# An antibody Fv against FliK, mutation by mutation

The antibody covered a surface of the flagellar hook-length control protein FliK from Flavobacteriales, made mostly of β-strands and bordered by loops. Hydrophobic and charged side chains lay close together there. All structures and binding effects described here were computed, not measured.

Target sequence: MPVVPSVGFQIRTLPVGYKRVNFNNRSYYAHNGIYFVKVNNYYEVITPEIGTVVYELPEDVEKVTIDGARYYEFNNVLYEKIQVDGTRAYEVIGFVEN

Starting heavy and light variable domains: VH: QVQLTESGPGLVAPSQSLSITCTVSGFLTRIKFDHWVRQPPGKGLEWLVVIHNSGRAYYNSALKSRLSISKDNSKSQVFLKMNSLQTDDTAMYYCARGLMLQYWGQGTTLTVSS VL: DIELTQSPATLSVTPGDSVSLSCRASQSVDDDLHWYQQKSHESPRLLIKYADDPASGIPSRFSGSGSGTDFTLSINSVETEDFGMYFCQQSESRPRTFGGGTKLEIK

This is the structural model for those sequences.
Amino acid sequence: MPVVPSVGFQIRTLPVGYKRVNFNNRSYYAHNGIYFVKVNNYYEVITPEIGTVVYELPEDVEKVTIDGARYYEFNNVLYEKIQVDGTRAYEVIGFVEN
Amino acid sequence: QVQLTESGPGLVAPSQSLSITCTVSGFLTRIKFDHWVRQPPGKGLEWLVVIHNSGRAYYNSALKSRLSISKDNSKSQVFLKMNSLQTDDTAMYYCARGLMLQYWGQGTTLTVSS
Amino acid sequence: DIELTQSPATLSVTPGDSVSLSCRASQSVDDDLHWYQQKSHESPRLLIKYADDPASGIPSRFSGSGSGTDFTLSINSVETEDFGMYFCQQSESRPRTFGGGTKLEIK
């Protein structure tokens, strides 16, 4: 599997250490900033929905500043640092162009 | 330069609803957060609600049963509705844009009185 | 909701004095604590973001410090245009909340 696979790339087995991510009564799978949905017997790389919350970011995350505000960026996804019930979390709030 | 302009009814009777509009112009980023903040006369700031350009909104906990926010991206407008107004809802109402409320309108006064 | 307590409620100072304004959070807000200035009859403006990072165009006499629950806004050598209200706000936990404000007034 490529380190940063393209959207639509399919695998049969999720990477070791994946996390389940729930949003809008749907389940995704996340590993190291890459998101998957189950499609039949495969898992397909997808773009996460705005509002998706994860509790860790990849090591390669970059801090970026847009109009004076701080965001975290990995693989075209922009995150806001937030707190959920006293726990550090990150919410998808946008994408770098494309 | 970003400019925000609030417009609203000015005077409203108790138990009625508030509807106010924020019109935003100027150069803007693609990630847009629009907030409403109110300030009763002689008092501090109370954050009410934010809407993200995706349509997701987050509300002040104490007021969320009475508040709704919506937007029209094609007109660059943000709308606040507040139901069941009482005299203690009298305040200056500001809209603000940005994750850090970087840009503020001049505000519009709402008076709730019989 | 996270409560922000600002103190003192009022500071009376002479231009040229240096002052510190306090904001205490009811639980940790990490560095997601921001300061706003509101002069009489004006809208608020952003002064300091993320505890210690001045916003664009803010004079160097304004600085911020702190993390977690205790935060300070400092003004070195207060100028006459600095009088007004100062509010802290946290963005760490939803909903966002403001402190009650500190009034900086001429002695």

Numbering is sequential along each chain. Antibody residues are marked heavy or light, and unmarked residues belong to FliK. Each mutant was built on and compared with the working design, the best one up to that point.

## 1. Light S93R

Light S93, in CDR-L3, rested against Q83. The predicted effect of arginine was strongly negative, and the mutant was dropped. It could not be placed reliably on FliK, so its contacts were unknown. A long, positive side chain may have been a poor fit near K81 and R88.

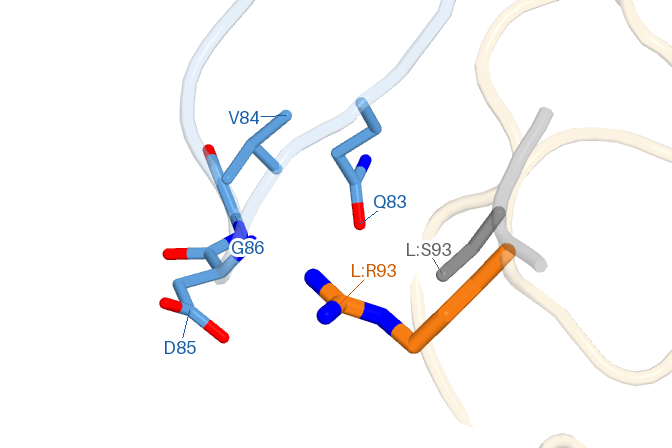
Light S93R overlaid on the earlier pose near Q83, V84, D85 and G86, with the old side chain gray, the new one orange and target residues blue. Here and below, any dashes link polar atoms that lie close in one sampled model; only those that persist from model to model count as bonds in the text.

## 2. Heavy Q102T

Heavy Q102, in CDR-H3, hydrogen-bonded to the backbone of D67. With threonine there, the antibody was predicted to bind much more weakly, so glutamine stayed. Threonine made no lasting contact, and neighboring heavy Y103 lost its hydrogen bond and packing with D67. The shorter, branched side chain probably could not reach this loop and unsettled its neighbor.

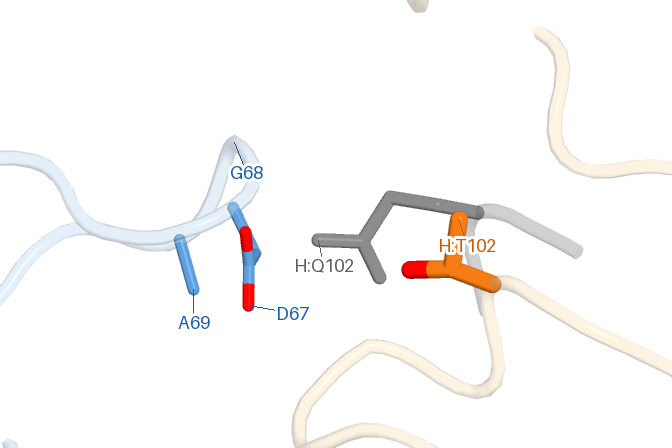
Heavy Q102T beside D67, G68 and A69.

## 3. Heavy R30F

In CDR-H1, heavy R30 donated a hydrogen bond to the backbone of F95. Phenylalanine was predicted to be highly deleterious and was rejected. Its ring cannot donate such a bond, but with no dependable model of the complex, the cause remained open.

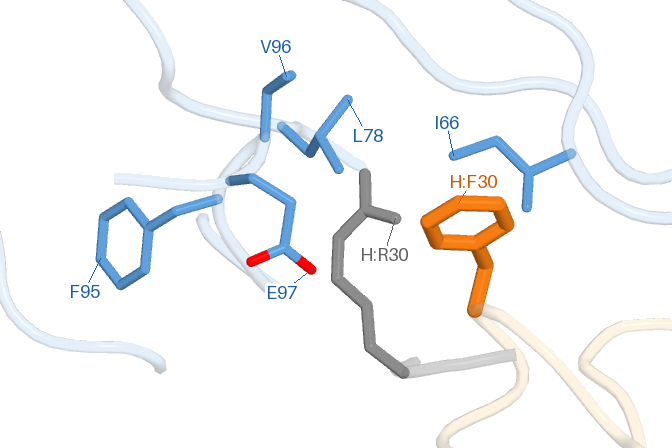
Heavy R30F overlaid on the earlier pose near I66, L78, F95, V96 and E97.

## 4. Heavy R30W

Tryptophan replaced the same arginine, the partner of the F95 backbone. This mutant was predicted to bind far more weakly and was discarded. Its position on FliK was uncertain too, leaving no contacts to explain why the starting design tolerated neither ring.

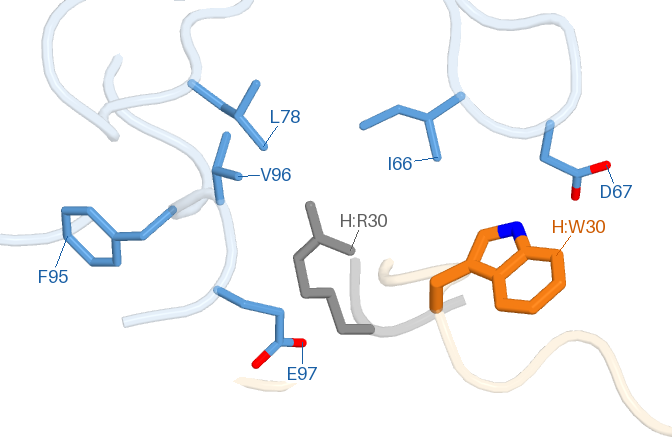
Heavy R30W overlaid on the earlier pose near I66, D67, L78 and F95.

## 5. Heavy H52Y

Heavy H52, in CDR-H2, lay against I50 and I93 and hydrogen-bonded to the I93 backbone. The predicted effect of tyrosine was positive, and this mutant became the working design.

The new ring touched I93 and E80, and its hydroxyl hydrogen-bonded to E80. Heavy F33 gained contact with Y71, while heavy I31 left I93. Tyrosine probably suited this boundary because it offered a ring to the hydrophobic surface and a hydroxyl to the acid beside it.

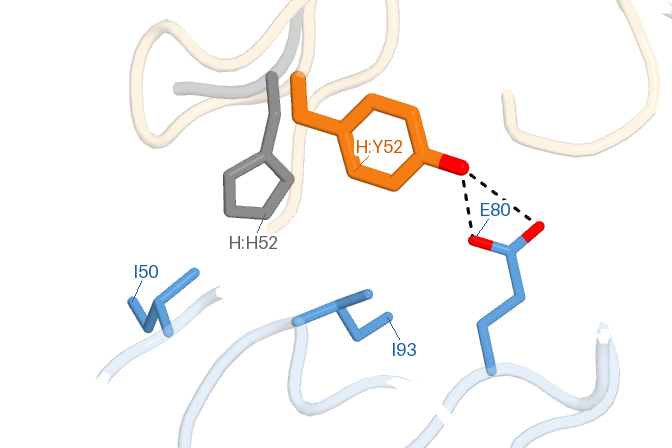
Heavy H52Y among I50, E80 and I93.

## 6. Heavy R30I

In the new working design, heavy R30 only grazed V96, E97 and N98. Isoleucine was predicted to be neutral and was not adopted. It brushed F95, and heavy I31 picked up contact with I66. An arginine so loosely engaged apparently had little to lose.

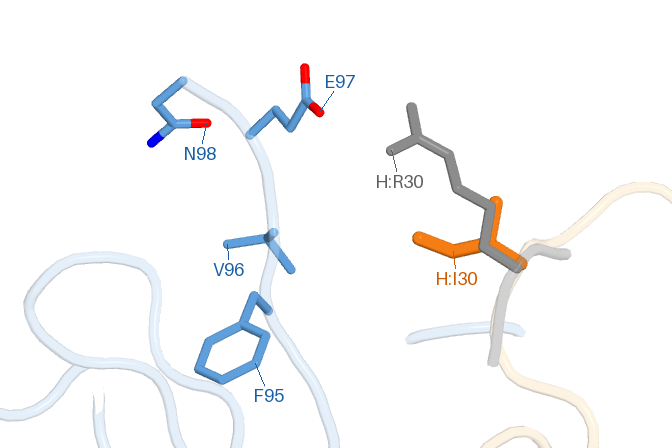
Heavy R30I near F95, V96, E97 and N98.

## 7. Heavy R30Y, light D31L and light Y50M

Heavy R30 still skimmed the C-terminal residues of FliK. Light D31, in CDR-L1, formed salt bridges with R70 and K81, while light Y50, in CDR-L2, lay against A69 and R70 and hydrogen-bonded to the R70 backbone. Together, the three mutations had a strongly negative predicted effect and were abandoned.

No reliable binding arrangement emerged. Leucine and methionine could not supply the original polar interactions, a plausible cost, but this mutant could not separate the three changes.

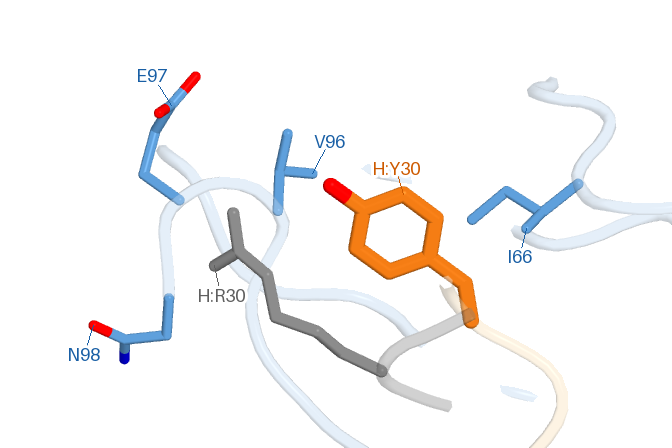
Heavy R30Y overlaid on the earlier pose near I66, V96, E97 and N98.

## 8. Heavy R56F

Heavy R56, in CDR-H2, stretched across F23, I50 and G51 and formed a salt bridge with E91. The phenylalanine mutant was predicted to bind more tightly and took over as the working design.

The ring settled against F23 and G51. Heavy Y52 exchanged E80 for a hydrogen bond to E91 and gained contact with I50. Heavy I31 reached I66, while heavy F33 lost Y71. A flat ring probably suited the patch formed by an aromatic residue and a glycine, and heavy Y52 may have compensated for the lost salt bridge.

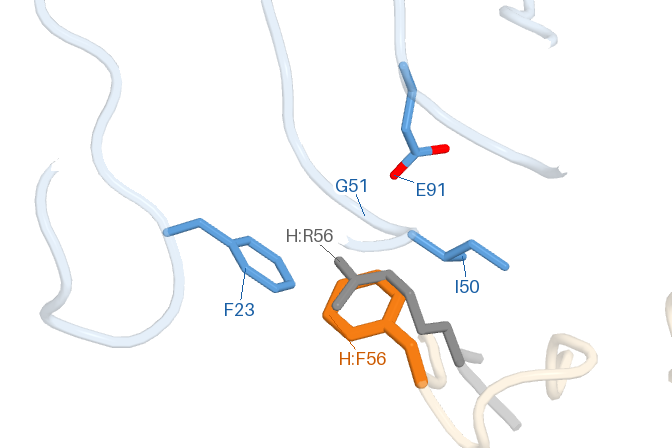
Heavy R56F with F23, I50, G51 and E91.

## 9. Heavy R30Y

Heavy R30, now hydrogen-bonded to the V96 backbone and touching N98, was changed to tyrosine alone. Predicted binding was essentially unchanged, and arginine was retained.

Tyrosine lay along V96 and E97, perhaps replacing the hydrogen bond with packing. This cast suspicion on the light-chain mutations in mutant 7, although the background had changed. It also showed that rings were not always excluded here.

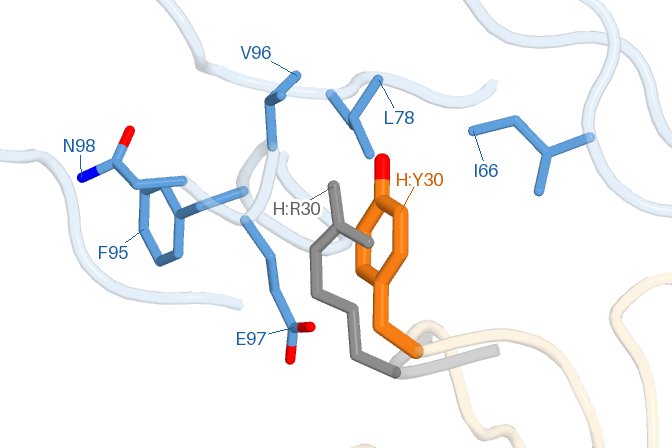
Heavy R30Y near F95, V96, E97 and N98.

## 10. Light E92I

Light E92, in CDR-L3, formed salt bridges with K81 and R88 and held Q83 through packing and hydrogen bonds, including a backbone-to-backbone bond. The predicted effect of isoleucine was neutral, so the working design stood.

Isoleucine kept the backbone bond and nestled against I82 and Q83. Hydrophobic contact may have offset the lost charge pairs, especially with light D30 available to pair with K81 and R88.

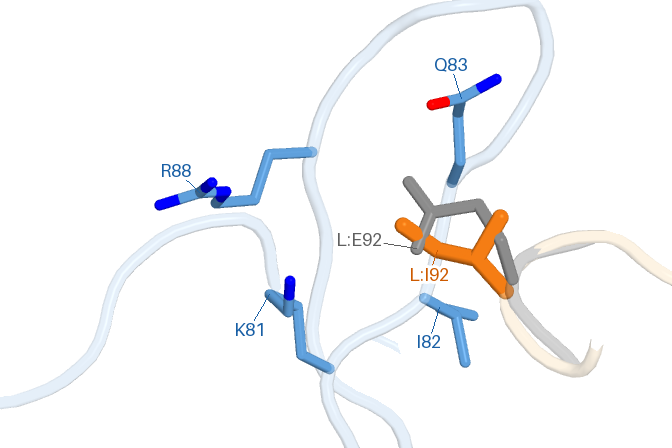
Light E92I beside K81, I82, Q83 and R88.

## 11. Heavy F33W, Y58I and L99G

Heavy F33 (CDR-H1) touched I93, heavy Y58 (CDR-H2) leaned on and hydrogen-bonded to E91, and heavy L99 (CDR-H3) covered A69, Y71 and E80. The combination was predicted to be severely deleterious and went no further.

Tryptophan reached Y71 and I93, but isoleucine scarcely met E91 and glycine hardly reached Y71. Contacts also disappeared between heavy R30 and N98, heavy I31 and L78, and light D31 and K81. A central gap and the missing bond to E91 were plausible causes, though no mutation was isolated.

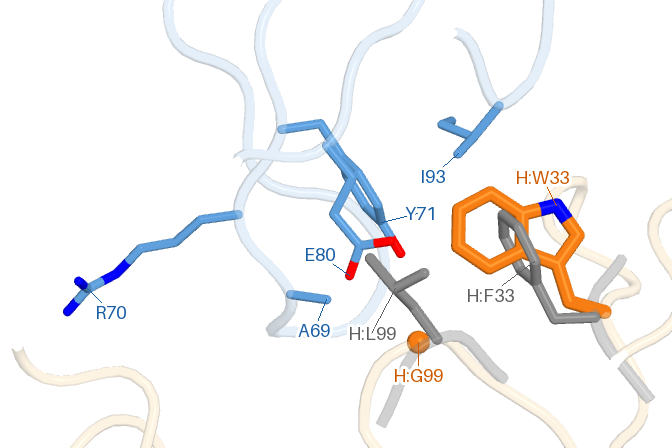
Heavy L99G and F33W with A69, R70, Y71, E80 and I93.

## 12. Light R94Y

Light R94, in CDR-L3, formed salt bridges with E80 and E91. Tyrosine was predicted to weaken binding greatly and was not kept.

It made only glancing contact with those glutamates. Light D53 also lost a salt bridge with R70, and heavy R30 and heavy I31 left N98 and I66, respectively. These distant losses suggested a wider shift of the interface, so the missing charge was not necessarily the explanation.

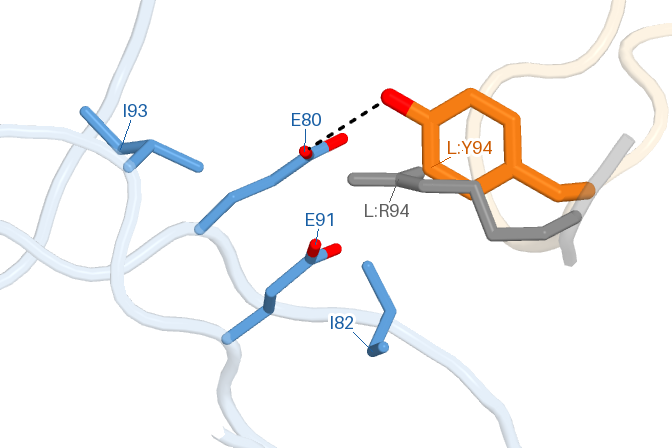
Light R94Y near E80, I82, E91 and I93.

## 13. Heavy Y58H, heavy M100L and light S93A

Heavy Y58 hydrogen-bonded to and rested on E91, heavy M100 in CDR-H3 lay over G68 and A69, and light S93 by now only brushed Q83. This set was predicted to be beneficial and became the working design.

Histidine preserved the interactions with E91, leucine touched A69, and alanine stayed marginal to Q83. Heavy F33 regained Y71 and heavy L99 reached I93, while heavy I31 lost I66 and Y71. The compact replacements may have let the central residues seat better, but none could be credited individually.

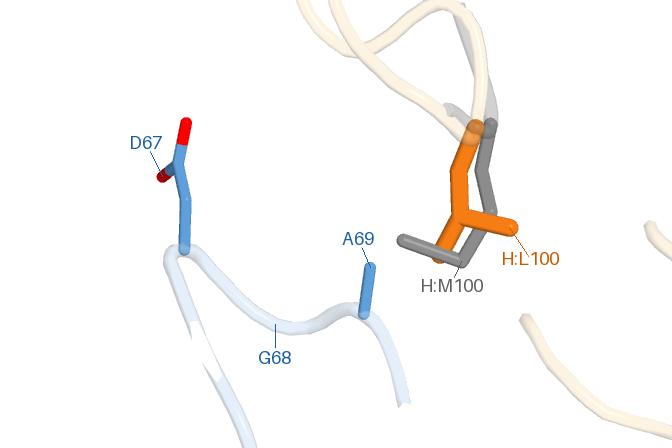
Heavy M100L beside D67, G68 and A69.

## 14. Heavy L99N

Heavy L99 now spanned A69, Y71, E80 and I93. Asparagine left predicted binding about the same and was not carried forward.

It kept contact with Y71 and hydrogen-bonded to E80. Heavy I31 gained I66, Y71 and I93, whereas heavy F33 lost Y71 and light R96 lost its salt bridge with E80. The gains and losses apparently balanced at this partly polar site.

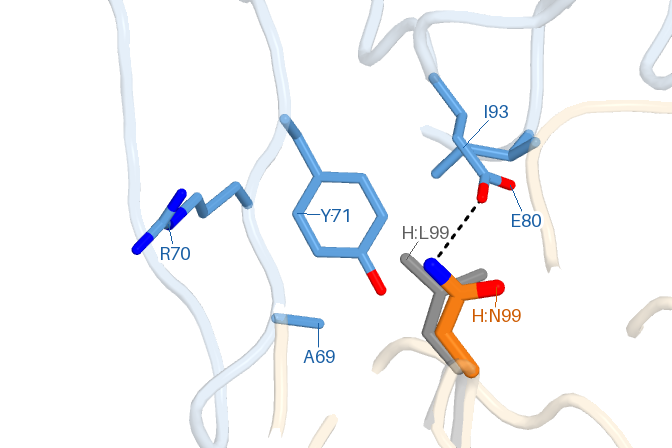
Heavy L99N among A69, R70, Y71, E80 and I93.

## 15. Light R94W

Light R94, still paired with E80 and E91, was changed to tryptophan. The mutation was predicted to be neutral, and arginine remained.

Tryptophan just skirted E80, I82 and E91. Heavy F56 gained I50, while heavy H58 lost packing with E91, heavy L99 left I93, and light D31 lost its salt bridge with K81. The salt bridges of light R94 thus appeared dispensable in this background. The contacts did not explain why tyrosine had fared so differently in the previous one.

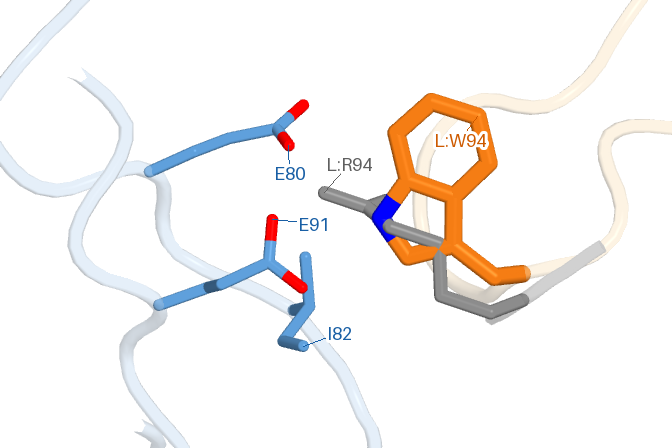
Light R94W near E80, I82 and E91.

## The final design

Mutant 13 was the best overall, carrying heavy H52Y, R56F, Y58H and M100L with light S93A. It was predicted to bind much more tightly than the starting design, and its interface was modelled with confidence.

Final sequences: VH: QVQLTESGPGLVAPSQSLSITCTVSGFLTRIKFDHWVRQPPGKGLEWLVVIYNSGFAHYNSALKSRLSISKDNSKSQVFLKMNSLQTDDTAMYYCARGLLLQYWGQGTTLTVSS VL: DIELTQSPATLSVTPGDSVSLSCRASQSVDDDLHWYQQKSHESPRLLIKYADDPASGIPSRFSGSGSGTDFTLSINSVETEDFGMYFCQQSEARPRTFGGGTKLEIK

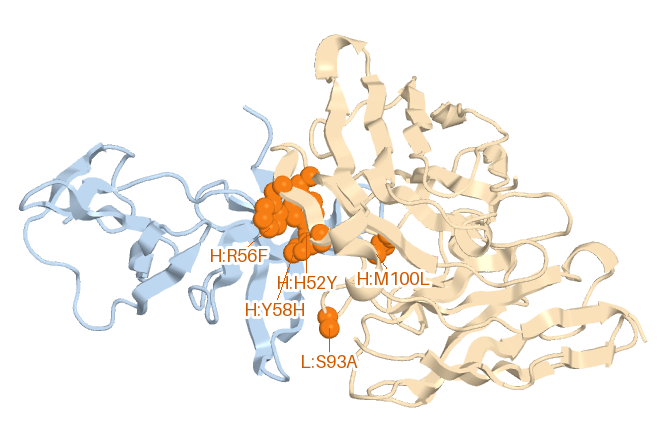
The final complex, with FliK pale blue, the antibody pale orange and side chains that differ from the start as orange spheres.

## What FliK wanted from a binder

The predictions favored aromatic side chains in CDR-H2: phenylalanine at heavy 56 against F23 and G51, and tyrosine at heavy 52 between I50, I93 and E91. The best designs also kept a hydrogen-bonding ring at heavy 58 for E91. Heavy F33 and L99 covered Y71 and I93, with asparagine tolerated at heavy 99, and heavy Q102 and Y103 held the D67 loop.

On the light chain, the modelled interface relied on acidic residues at 30 to 32 facing R70, K81 and R88, with light Y50 against A69 and R70, although these were never tested singly. Light 92 accepted glutamate or isoleucine with its backbone bond to Q83 intact. A small residue was the safer choice at light 93, as was arginine at light 94 and heavy 30, where replacements gave mixed results and no predicted gain.

The predictions argued against arginine at light 93, threonine at heavy 102 and tyrosine at light 94, and against phenylalanine or tryptophan at heavy 30 in the starting background. They also disfavored the combinations that removed the polar groups of light D31 and Y50, or stripped heavy 99 to glycine while removing the hydrogen bond from heavy 58.